Substitutions in a Designed Minibinder Against the Transcriptional Regulator SarZ

The target is SarZ from Clostridium, a helix-turn-helix transcriptional regulator of the kind that binds DNA. Every structure and every effect described here is computed, judged on modelled interfaces rather than measured in the laboratory.

Target sequence: MSTTNKLIGKSISFLYRKKQIYLNTKLCEYGIGCSEYMYIISMPIDSSVNLSYLSNELGVDPALTTKVINSLVKKELVYKHRSENDKRSFEVSLTEKGKQIKPIIRKVLDEWTELMTKGMDNKTKESIIENLEIMVENIKYR

The starting design is an 84-residue helical minibinder.

Starting sequence: QTFDEIFEEGLAAARAAIRAEFAALGIDSEEELQEVLRDAEILHKWVLDFMLGLAAADGDYPTSKRLLRQELRATAKFVVGTIQ

The two are predicted to dock like this:
Amino acid sequence: MSTTNKLIGKSISFLYRKKQIYLNTKLCEYGIGCSEYMYIISMPIDSSVNLSYLSNELGVDPALTTKVINSLVKKELVYKHRSENDKRSFEVSLTEKGKQIKPIIRKVLDEWTELMTKGMDNKTKESIIENLEIMVENIKYR
Amino acid sequence: QTFDEIFEEGLAAARAAIRAEFAALGIDSEEELQEVLRDAEILHKWVLDFMLGLAAADGDYPTSKRLLRQELRATAKFVVGTIQ
């Protein structure tokens, strides 16, 4: 019982850490810097968000957000403009080039999933999905 | 303090925190410890390279050094939180 519980939790933690390293490595190959992709993930595809929302969502210093957003503007991945509701604040939205980062992230996530499940047949993959969904449902509203 | 000095200090602190967590959890696998230390170094190097790039782009080296310290501490916390 205790050993089984430790192995499940440890495996989840290990896979989570390795996923972050894999994702960062692969996105770097597309010219997307460390942390920059996290900002793009956090932006909606067809609307704008306030810079303070991004800082709060990512749990980062607002000075970092300003530097990262300015970098993304220079790369033509993001538009930055003054808020219509509060001209002291800025809002950001994805360019068409920036929107193309999301399918790249999806591709990398799909590759990671294939790597994790290499050698498993479809029945085994379906069983894993079903049991992970049970675990998610047990925790989801706690 | 230089960017390299901040990086080395942060990585050393992260290594110490990782070793302390392994000891606290009673994990004695040297292979597992070395894997986590290696992952920590990879992540710390990425943060350094990123902050150097931001500093070079706008010339605000003092702010980028402060942010580097903050982000290295956050990176160490992330790695420690994924040991078990």

In the model, the second and third helices of the binder carry the interface, while the first makes no steady contact with the target. The second helix runs along a basic and greasy stretch of SarZ. Its Glu32, Glu35 and Asp39 pair with the target's Lys10, Arg17 and Lys18, and its Leu43 and Trp46 lie against the target's Ile21. Further along, Phe50, Met51 and Leu54 meet the target's Cys34, Glu36, Leu64, Lys67 and Val68. The third helix adds Arg66 and Gln70, which hold the target's Asp61, and Leu67, Phe78 and Thr82, which pack against nearby side chains. Each design below is compared with the parent, the best design reached so far.

1. The first design combines two substitutions, Glu35 to Tyr and Glu71 to Tyr. In the parent, Glu35 on the second helix packs against the target's Phe14 and Lys18 and forms a salt bridge with Lys18; Glu71 on the third helix packs against the target's Leu64. Carrying both substitutions, the binder is probably a much weaker binder than the parent, which is kept. Tyr35 retains only a hydrogen bond to Lys18, while Tyr71 still packs on Leu64. Phe78 also loses its contacts with the target's Arg17 and Gln20. The loss of a negative charge beside Lys18 may contribute, though the pair cannot be separated.

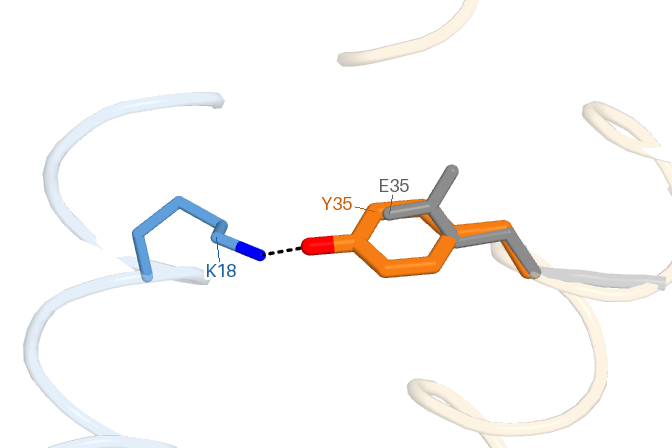
Close-up of Glu35 to Tyr near the target's Lys18, with the old side chain in gray, the new one in orange, the target in blue, and the old binder laid onto the new pose. The close-ups each come from a single predicted structure, whose polar contacts are dashed; the text follows the consensus of the predictions, so the two can differ.

2. The next design joins Asp60 to Trp with Glu71 to Phe. Asp60 sits in the loop between the second and third helices and only grazes the target's Lys67; Glu71 packs on the target's Leu64. Binding affinity following this pair is predicted to turn out much lower, and the parent stands. The model settles on no reliable placement for the variant, so its new contacts cannot be described, and neither substitution can be singled out as the cause.

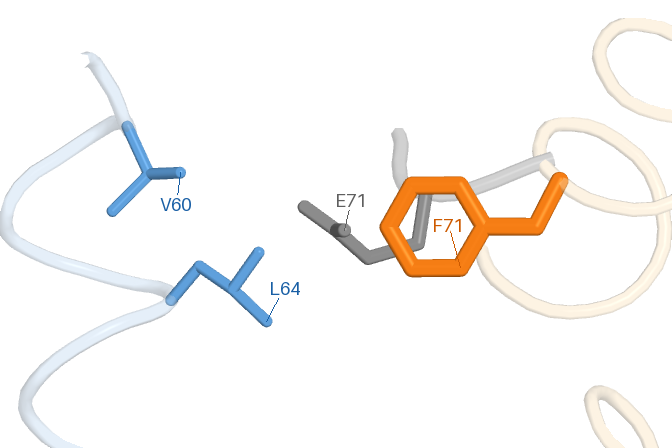
Close-up of Glu71 to Phe, with the target's Val60 and Leu64.

3. Here a single substitution is made, Asp39 to Val. Asp39 lies mid-interface on the second helix, where it forms salt bridges with the target's Arg17 and Lys18 and packs against Arg17 and Ile21. Our model suggests that Asp39 to Val severely hinders recognition of the target, so the parent is unchanged. No trustworthy pose emerges for Val39. A likely reason is charge: valine is neutral and cannot pair with two basic residues.

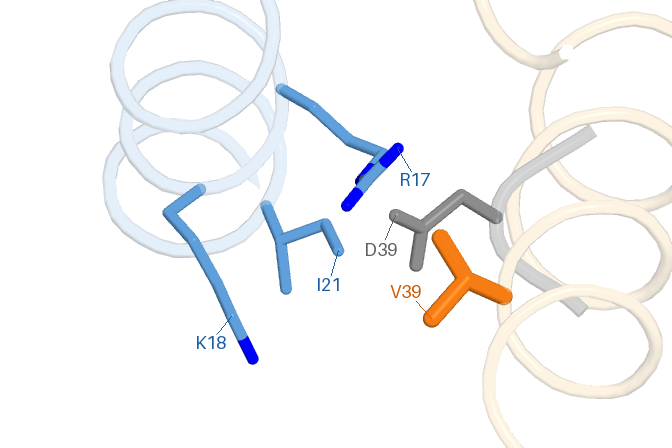
Close-up of Asp39 to Val, with the target's Arg17, Lys18 and Ile21.

4. This design carries Asp4 to Glu and Tyr61 to Asp. Neither old residue has a steady contact with the target: Asp4 is on the first helix, and Tyr61 is in the loop before the third. With both in place, the binder is probably a stronger binder than the parent, and both substitutions are carried forward. Glu4 still touches nothing on the target, whereas the binder's new Asp61 forms a salt bridge with the target's Lys67. That added charge pairing plausibly accounts for the gain, although the two substitutions were not tested apart.

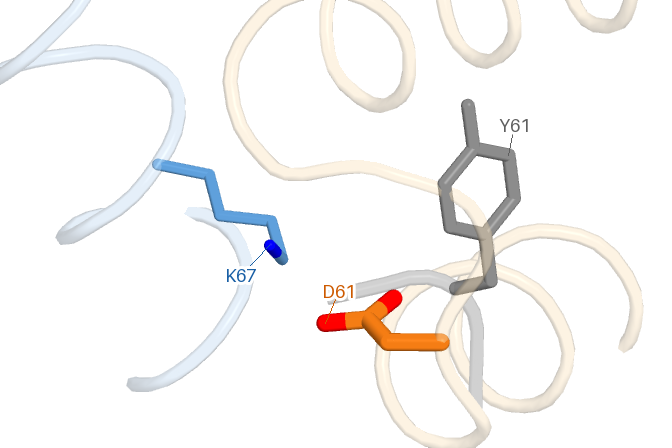
Close-up of Tyr61 to Asp, with the target's Lys67.

5. Ala23 to Glu is a lone substitution near the end of the first helix, at a position with no steady contact with the target. Binding affinity following Ala23 to Glu is predicted to be essentially unchanged, and the parent is retained. Glu23 finds no steady partner on the target either, which fits a position lying outside the interface.

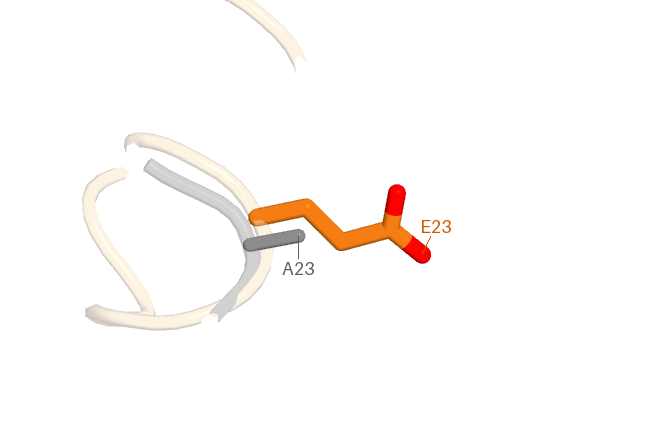
Close-up of Ala23 to Glu, where no target residue is close enough to be drawn.

6. Two valines are lengthened slightly in this design, Val36 to Ile on the second helix and Val79 to Ile on the third. Each old residue comes only marginally near the target's Arg17. Our model suggests that the pair hinders recognition of the target, and the parent is kept. Ile36 now packs on Arg17, but Ile79 has no steady contact, and the neighbouring Glu35 loses its packing against the target's Phe14. The extra bulk may disturb close-fitting neighbours; which isoleucine matters more is unresolved.

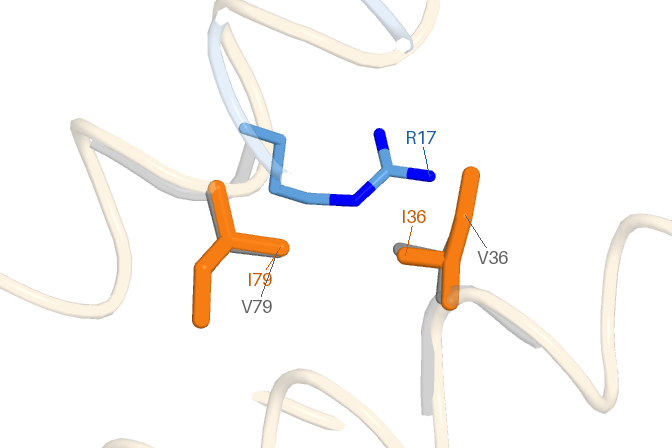
Close-up of Val36 to Ile and Val79 to Ile, with the target's Arg17.

7. The substitution here is Arg66 to Tyr. Arg66 sits on the third helix and forms a salt bridge with the target's Asp61. Carrying Arg66 to Tyr, the binder is probably a much weaker binder than the parent, which remains in place. Tyr66 makes no steady contact. Gln70 loses its hydrogen bond to the same target aspartate, and the backbone hydrogen bonds from Thr82 to Arg17 and from Gln84 to Ser13 also disappear, while Ile42 gains packing on Ile21. The simplest inference is that a neutral tyrosine cannot replace the positive charge facing the target's Asp61.

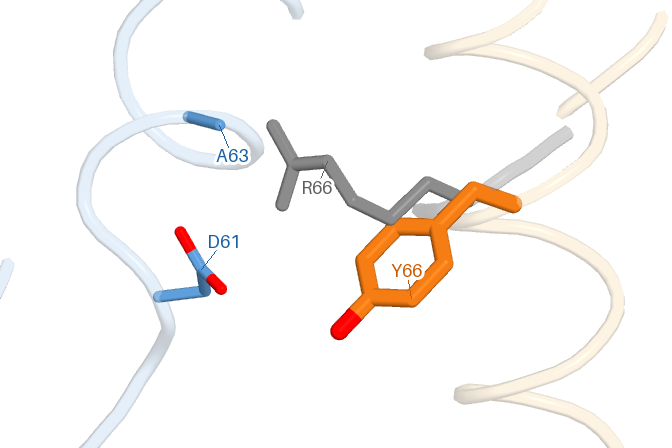
Close-up of Arg66 to Tyr, with the target's Asp61 and Ala63.

8. This design returns to the binder's loop position 61 with Asp61 to Gln. In the parent, Asp61 forms a salt bridge with the target's Lys67. Binding affinity following Asp61 to Gln is predicted to turn out lower, and the parent keeps its aspartate. Gln61 has no steady contact with the target. Glutamine is polar but uncharged, so the likely cost is the lost charge pairing with Lys67.

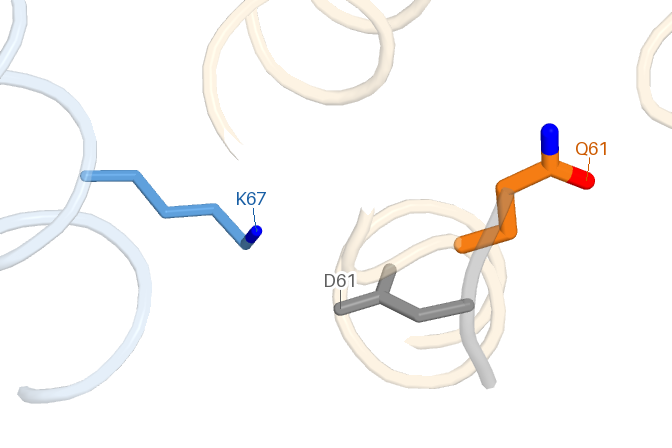
Close-up of Asp61 to Gln, with the target's Lys67.

9. Asp39 to Trp places a large aromatic ring where Asp39 forms salt bridges with the target's Arg17 and Lys18 and packs on both, as well as on Ile21. Our model suggests that Asp39 to Trp severely hinders recognition of the target, leaving the parent as it was. Again the variant has no dependable pose. Like valine before it, tryptophan lacks the negative charge, so lost pairing with the two basic residues is a reasonable explanation for both results.

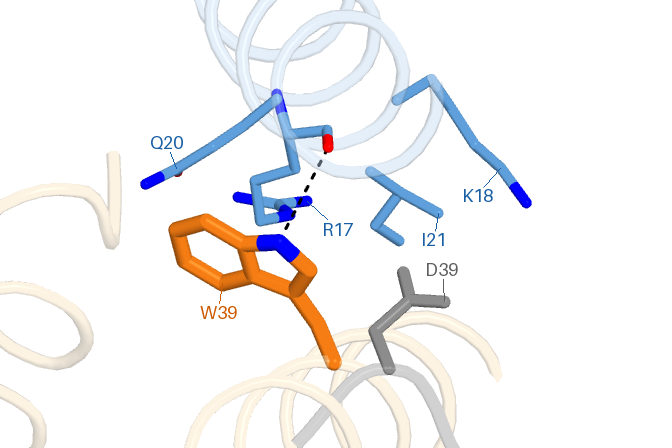
Close-up of Asp39 to Trp, with the target's Arg17, Lys18, Gln20 and Ile21.

10. Two contact residues change in this design, Phe50 to Ser and Thr82 to Glu. Phe50, on the second helix, packs among the target's Gly33, Cys34, Ser35, Glu36 and Val68. Thr82, near the end of the third, packs on Ser13 and Arg17 and hydrogen-bonds to Arg17 through both backbone and side chain. With these two substitutions, the binder is probably a much weaker binder than the parent, which is retained. Ser50 keeps only a hydrogen bond to the backbone of Cys34. Glu82 gains a salt bridge with Arg17 and touches Phe14, yet Glu32 loses its pairing with Lys10 and Glu35 its packing on Phe14 and Lys18. Losing the large hydrophobic ring at position 50 probably matters, but the design does not isolate it.

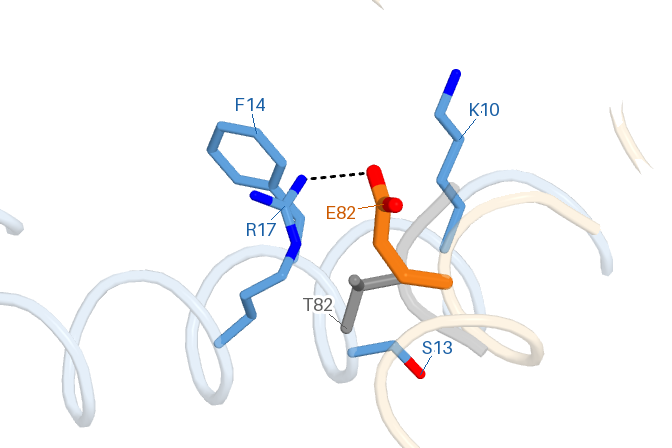
Close-up of Thr82 to Glu, with the target's Lys10, Ser13, Phe14 and Arg17 and the old binder laid onto the new pose.

11. Leu54 to Phe is paired here with Gln84 to Arg. Leu54, on the second helix, packs on the target's Lys67 and Val68; Gln84, at the very end of the chain, gives a backbone hydrogen bond to Ser13. Binding affinity following this pair is predicted to turn out lower, so the parent is kept. Phe54 holds its old contacts and adds Leu64, but Leu67 lets go of Lys67, and Arg84 merely skims the target near Lys6, Gly9, Lys10 and Ser13. An arginine beside two lysines is poorly matched in charge, which may contribute.

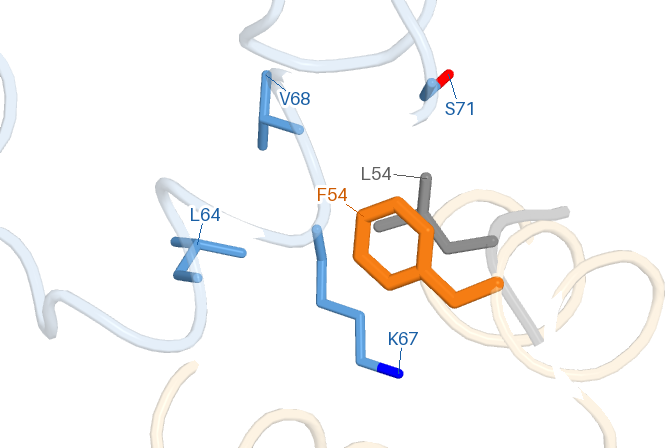
Close-up of Leu54 to Phe, with the target's Leu64, Lys67, Val68 and Ser71.

12. This design combines Glu35 to Trp and Ser64 to Trp. Glu35 packs on the target's Phe14 and Lys18 and forms a salt bridge with Lys18, while Ser64, at the start of the third helix, hydrogen-bonds to Lys67. Our model suggests that the pair severely hinders recognition of the target, and the parent stays. Trp35 has no steady contact; Trp64 packs on Lys67, but Leu54 loses its hold on Lys67 and Val68. Both changes replace a polar partner for a lysine with a bulky ring, a plausible drawback that cannot be divided between them.

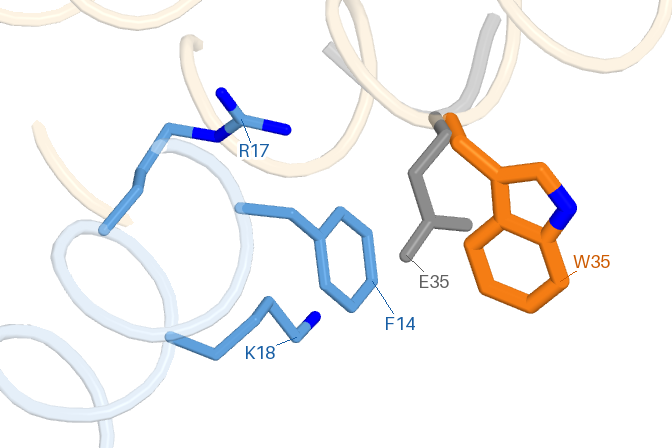
Close-up of Glu35 to Trp, with the target's Phe14, Arg17 and Lys18.

13. Trp46 to Gln is tested alone. Trp46 lies on the second helix and packs against the target's Ile21, Asn24, Thr25 and Cys34. Carrying Trp46 to Gln, the binder is probably a stronger binder than the parent, and Gln46 is carried forward. Its side chain hydrogen-bonds to Asn24, Thr25 and the backbone of Ile21, and Ile42 now packs on Ile21, although Glu35 gives up its packing on Lys18. With polar Asn24 and Thr25 as neighbours, an amide side chain appears better matched than a mostly hydrophobic ring.

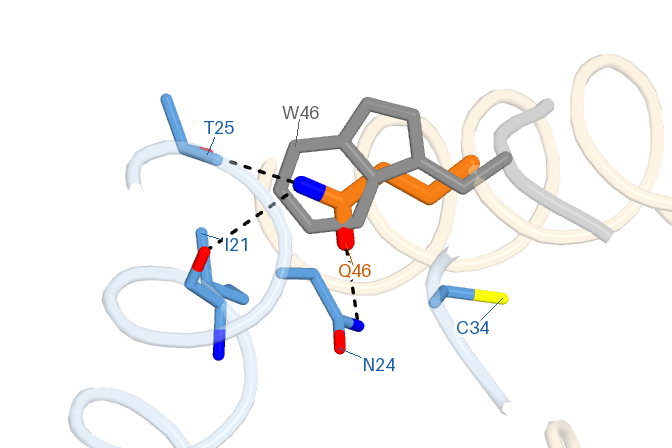
Close-up of Trp46 to Gln, with the target's Ile21, Asn24, Thr25 and Cys34.

14. Thr82 to Glu appears again, now with Gln84 to Asn. Thr82 packs on the target's Ser13 and Arg17 and hydrogen-bonds to Arg17 through backbone and side chain; Gln84 gives a backbone hydrogen bond to Ser13. Binding affinity following this pair is predicted to turn out much lower, and the parent is unchanged. Glu82 hydrogen-bonds to Ser13 and packs on Tyr16 but loses Arg17, while Asn84 only skirts Gly9, Lys10 and Ser13. The lost Arg17 contacts are a likely part of the cost, with the share of each substitution unknown.

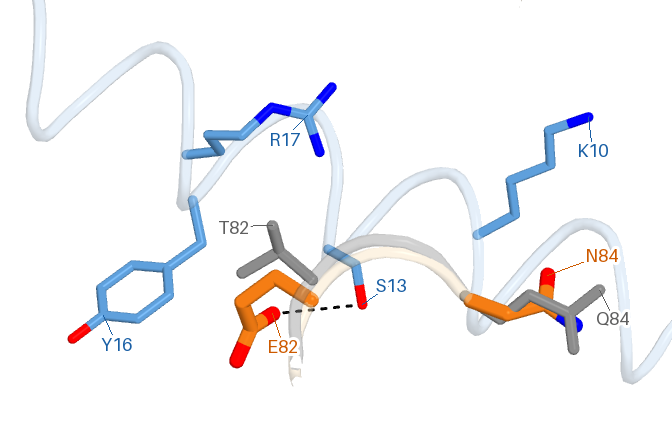
Close-up of Thr82 to Glu and Gln84 to Asn, with the target's Lys10, Ser13, Tyr16 and Arg17.

15. Glu35 to Trp is now made by itself. In the current parent, Glu35 packs on the target's Phe14 and forms a salt bridge with Lys18. Our model suggests that Glu35 to Trp hinders recognition of the target, so glutamate remains. Trp35 still packs on Phe14, but the salt bridge is gone. Since the greasy contact survives, the missing charge is the likelier cause.

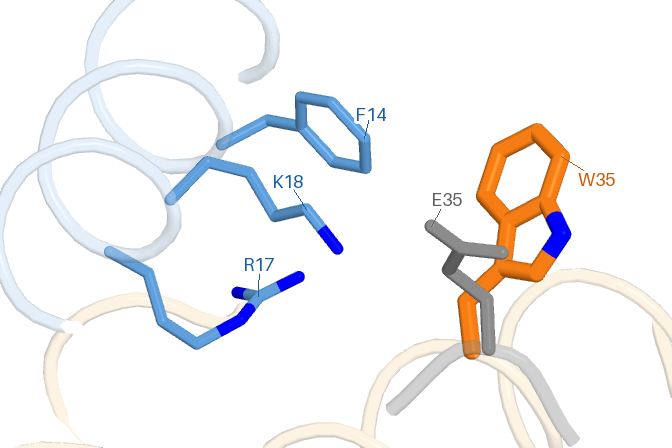
Close-up of Glu35 to Trp, with the target's Phe14, Arg17 and Lys18.

16. Two neighbours on the third helix change together, Phe78 to Leu and Thr82 to Ile. Phe78 packs on the target's Tyr16, Arg17 and Gln20; Thr82 packs on Ser13 and Arg17 and hydrogen-bonds to Arg17 through backbone and side chain. Carrying both, the binder is probably a weaker binder than the parent, which is kept. Leu78 reaches only Tyr16. Ile82 packs on Tyr16 and Arg17 and gives a backbone hydrogen bond to Ser13, but its side chain cannot hydrogen-bond. The smaller side chain at 78 and the lost polarity at 82 may both contribute.

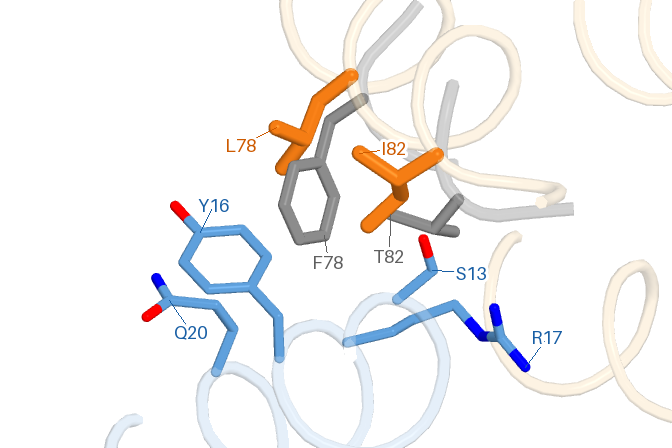
Close-up of Thr82 to Ile and Phe78 to Leu, with the target's Ser13, Tyr16, Arg17 and Gln20.

17. This design pairs Glu35 to Arg with Asp58 to Pro. Glu35 packs on Phe14 and forms a salt bridge with Lys18, and Asp58, near the end of the second helix, forms one with Lys67. Binding affinity following the pair is predicted to turn out much lower, leaving the parent in place. The variant has no reliable pose. Both substitutions remove a negative charge that faces a lysine, and arginine would add a repelling one, so the charge change is a probable but unseparated cause.

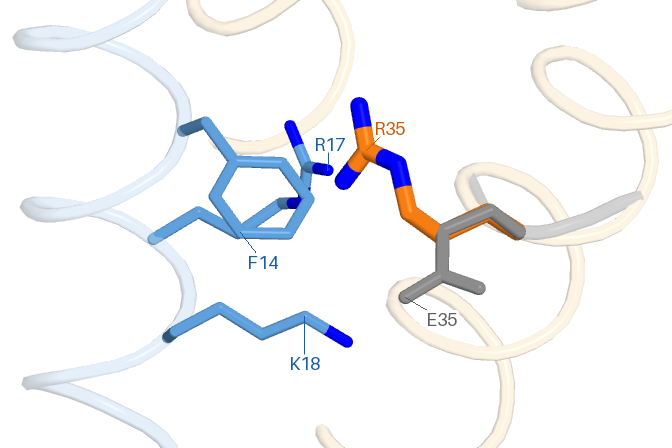
Close-up of Glu35 to Arg, with the target's Phe14, Arg17 and Lys18 and the variant laid onto the earlier design's pose.

18. Leu43 to Tyr is combined with Asp61 to Asn. Leu43, on the second helix, packs on the target's Ile21, and the binder's Asp61 forms a salt bridge with Lys67. Our model suggests that the pair hinders recognition of the target, and the parent is retained. Tyr43 still packs on Ile21, while Asn61 only brushes Lys67. As with glutamine at this loop position, the loss of charge is a plausible reason, though the tyrosine may also play a part.

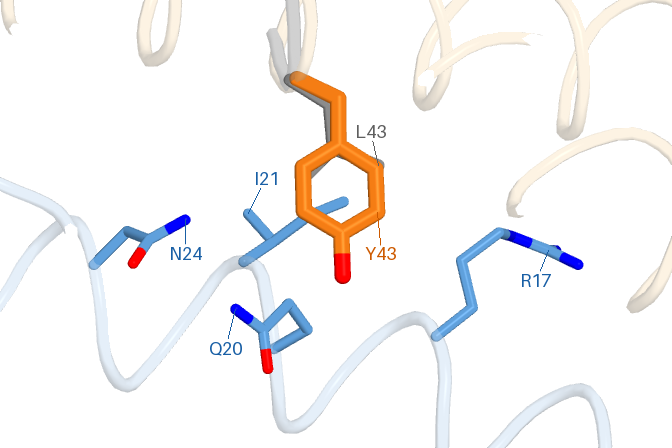
Close-up of Leu43 to Tyr, with the target's Arg17, Gln20, Ile21 and Asn24.

The best design overall is therefore the parent carrying Asp4 to Glu, Tyr61 to Asp and Trp46 to Gln. It is predicted to bind much more strongly than the starting design, and its modelled interface is a confident one.

Final sequence: QTFEEIFEEGLAAARAAIRAEFAALGIDSEEELQEVLRDAEILHKQVLDFMLGLAAADGDDPTSKRLLRQELRATAKFVVGTIQ

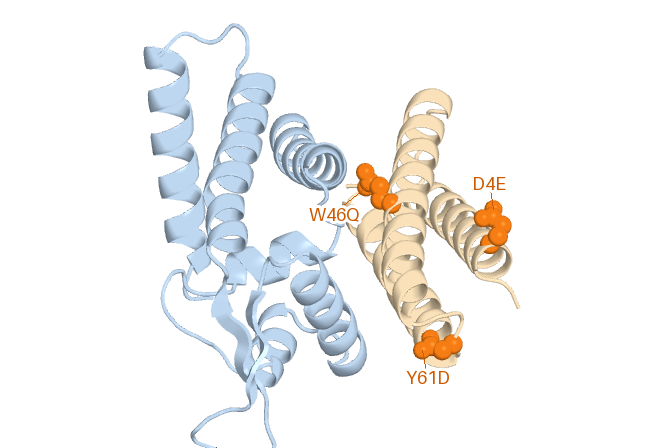
The whole final complex, with the target in pale blue, the binder in pale orange, and the side chains that differ from the starting design shown as orange spheres.

What this target wants from a binder, as far as the predictions go, is first of all well-placed charge. They favor acidic side chains facing its basic residues: Asp39 against Arg17 and Lys18, where neither valine nor tryptophan is tolerated, and Glu35 against Lys18, where tryptophan alone is costly and tyrosine and arginine fare poorly in combinations. An aspartate at loop position 61, facing Lys67, is also favored; glutamine alone weakens the prediction, and asparagine does no better in a pair. The opposite charge is needed at position 66, where arginine meets the target's Asp61.

Beside Asn24 and Thr25, the predictions favor a polar glutamine at position 46 over a large aromatic ring. Hydrophobic contacts still matter elsewhere: Phe50 in the region around Cys34 and Val68, Leu54 near Lys67 and Val68, and Phe78 against Tyr16 and Arg17 are best left alone, as is Thr82 beside Arg17. Evidence for these four is softer, because each was changed only together with another residue.

The predictions advise against trading a charged partner for bulk, and against counting a new contact as a gain when neighbouring ones are lost. Positions away from the interface, such as 23, appear to offer little in either direction.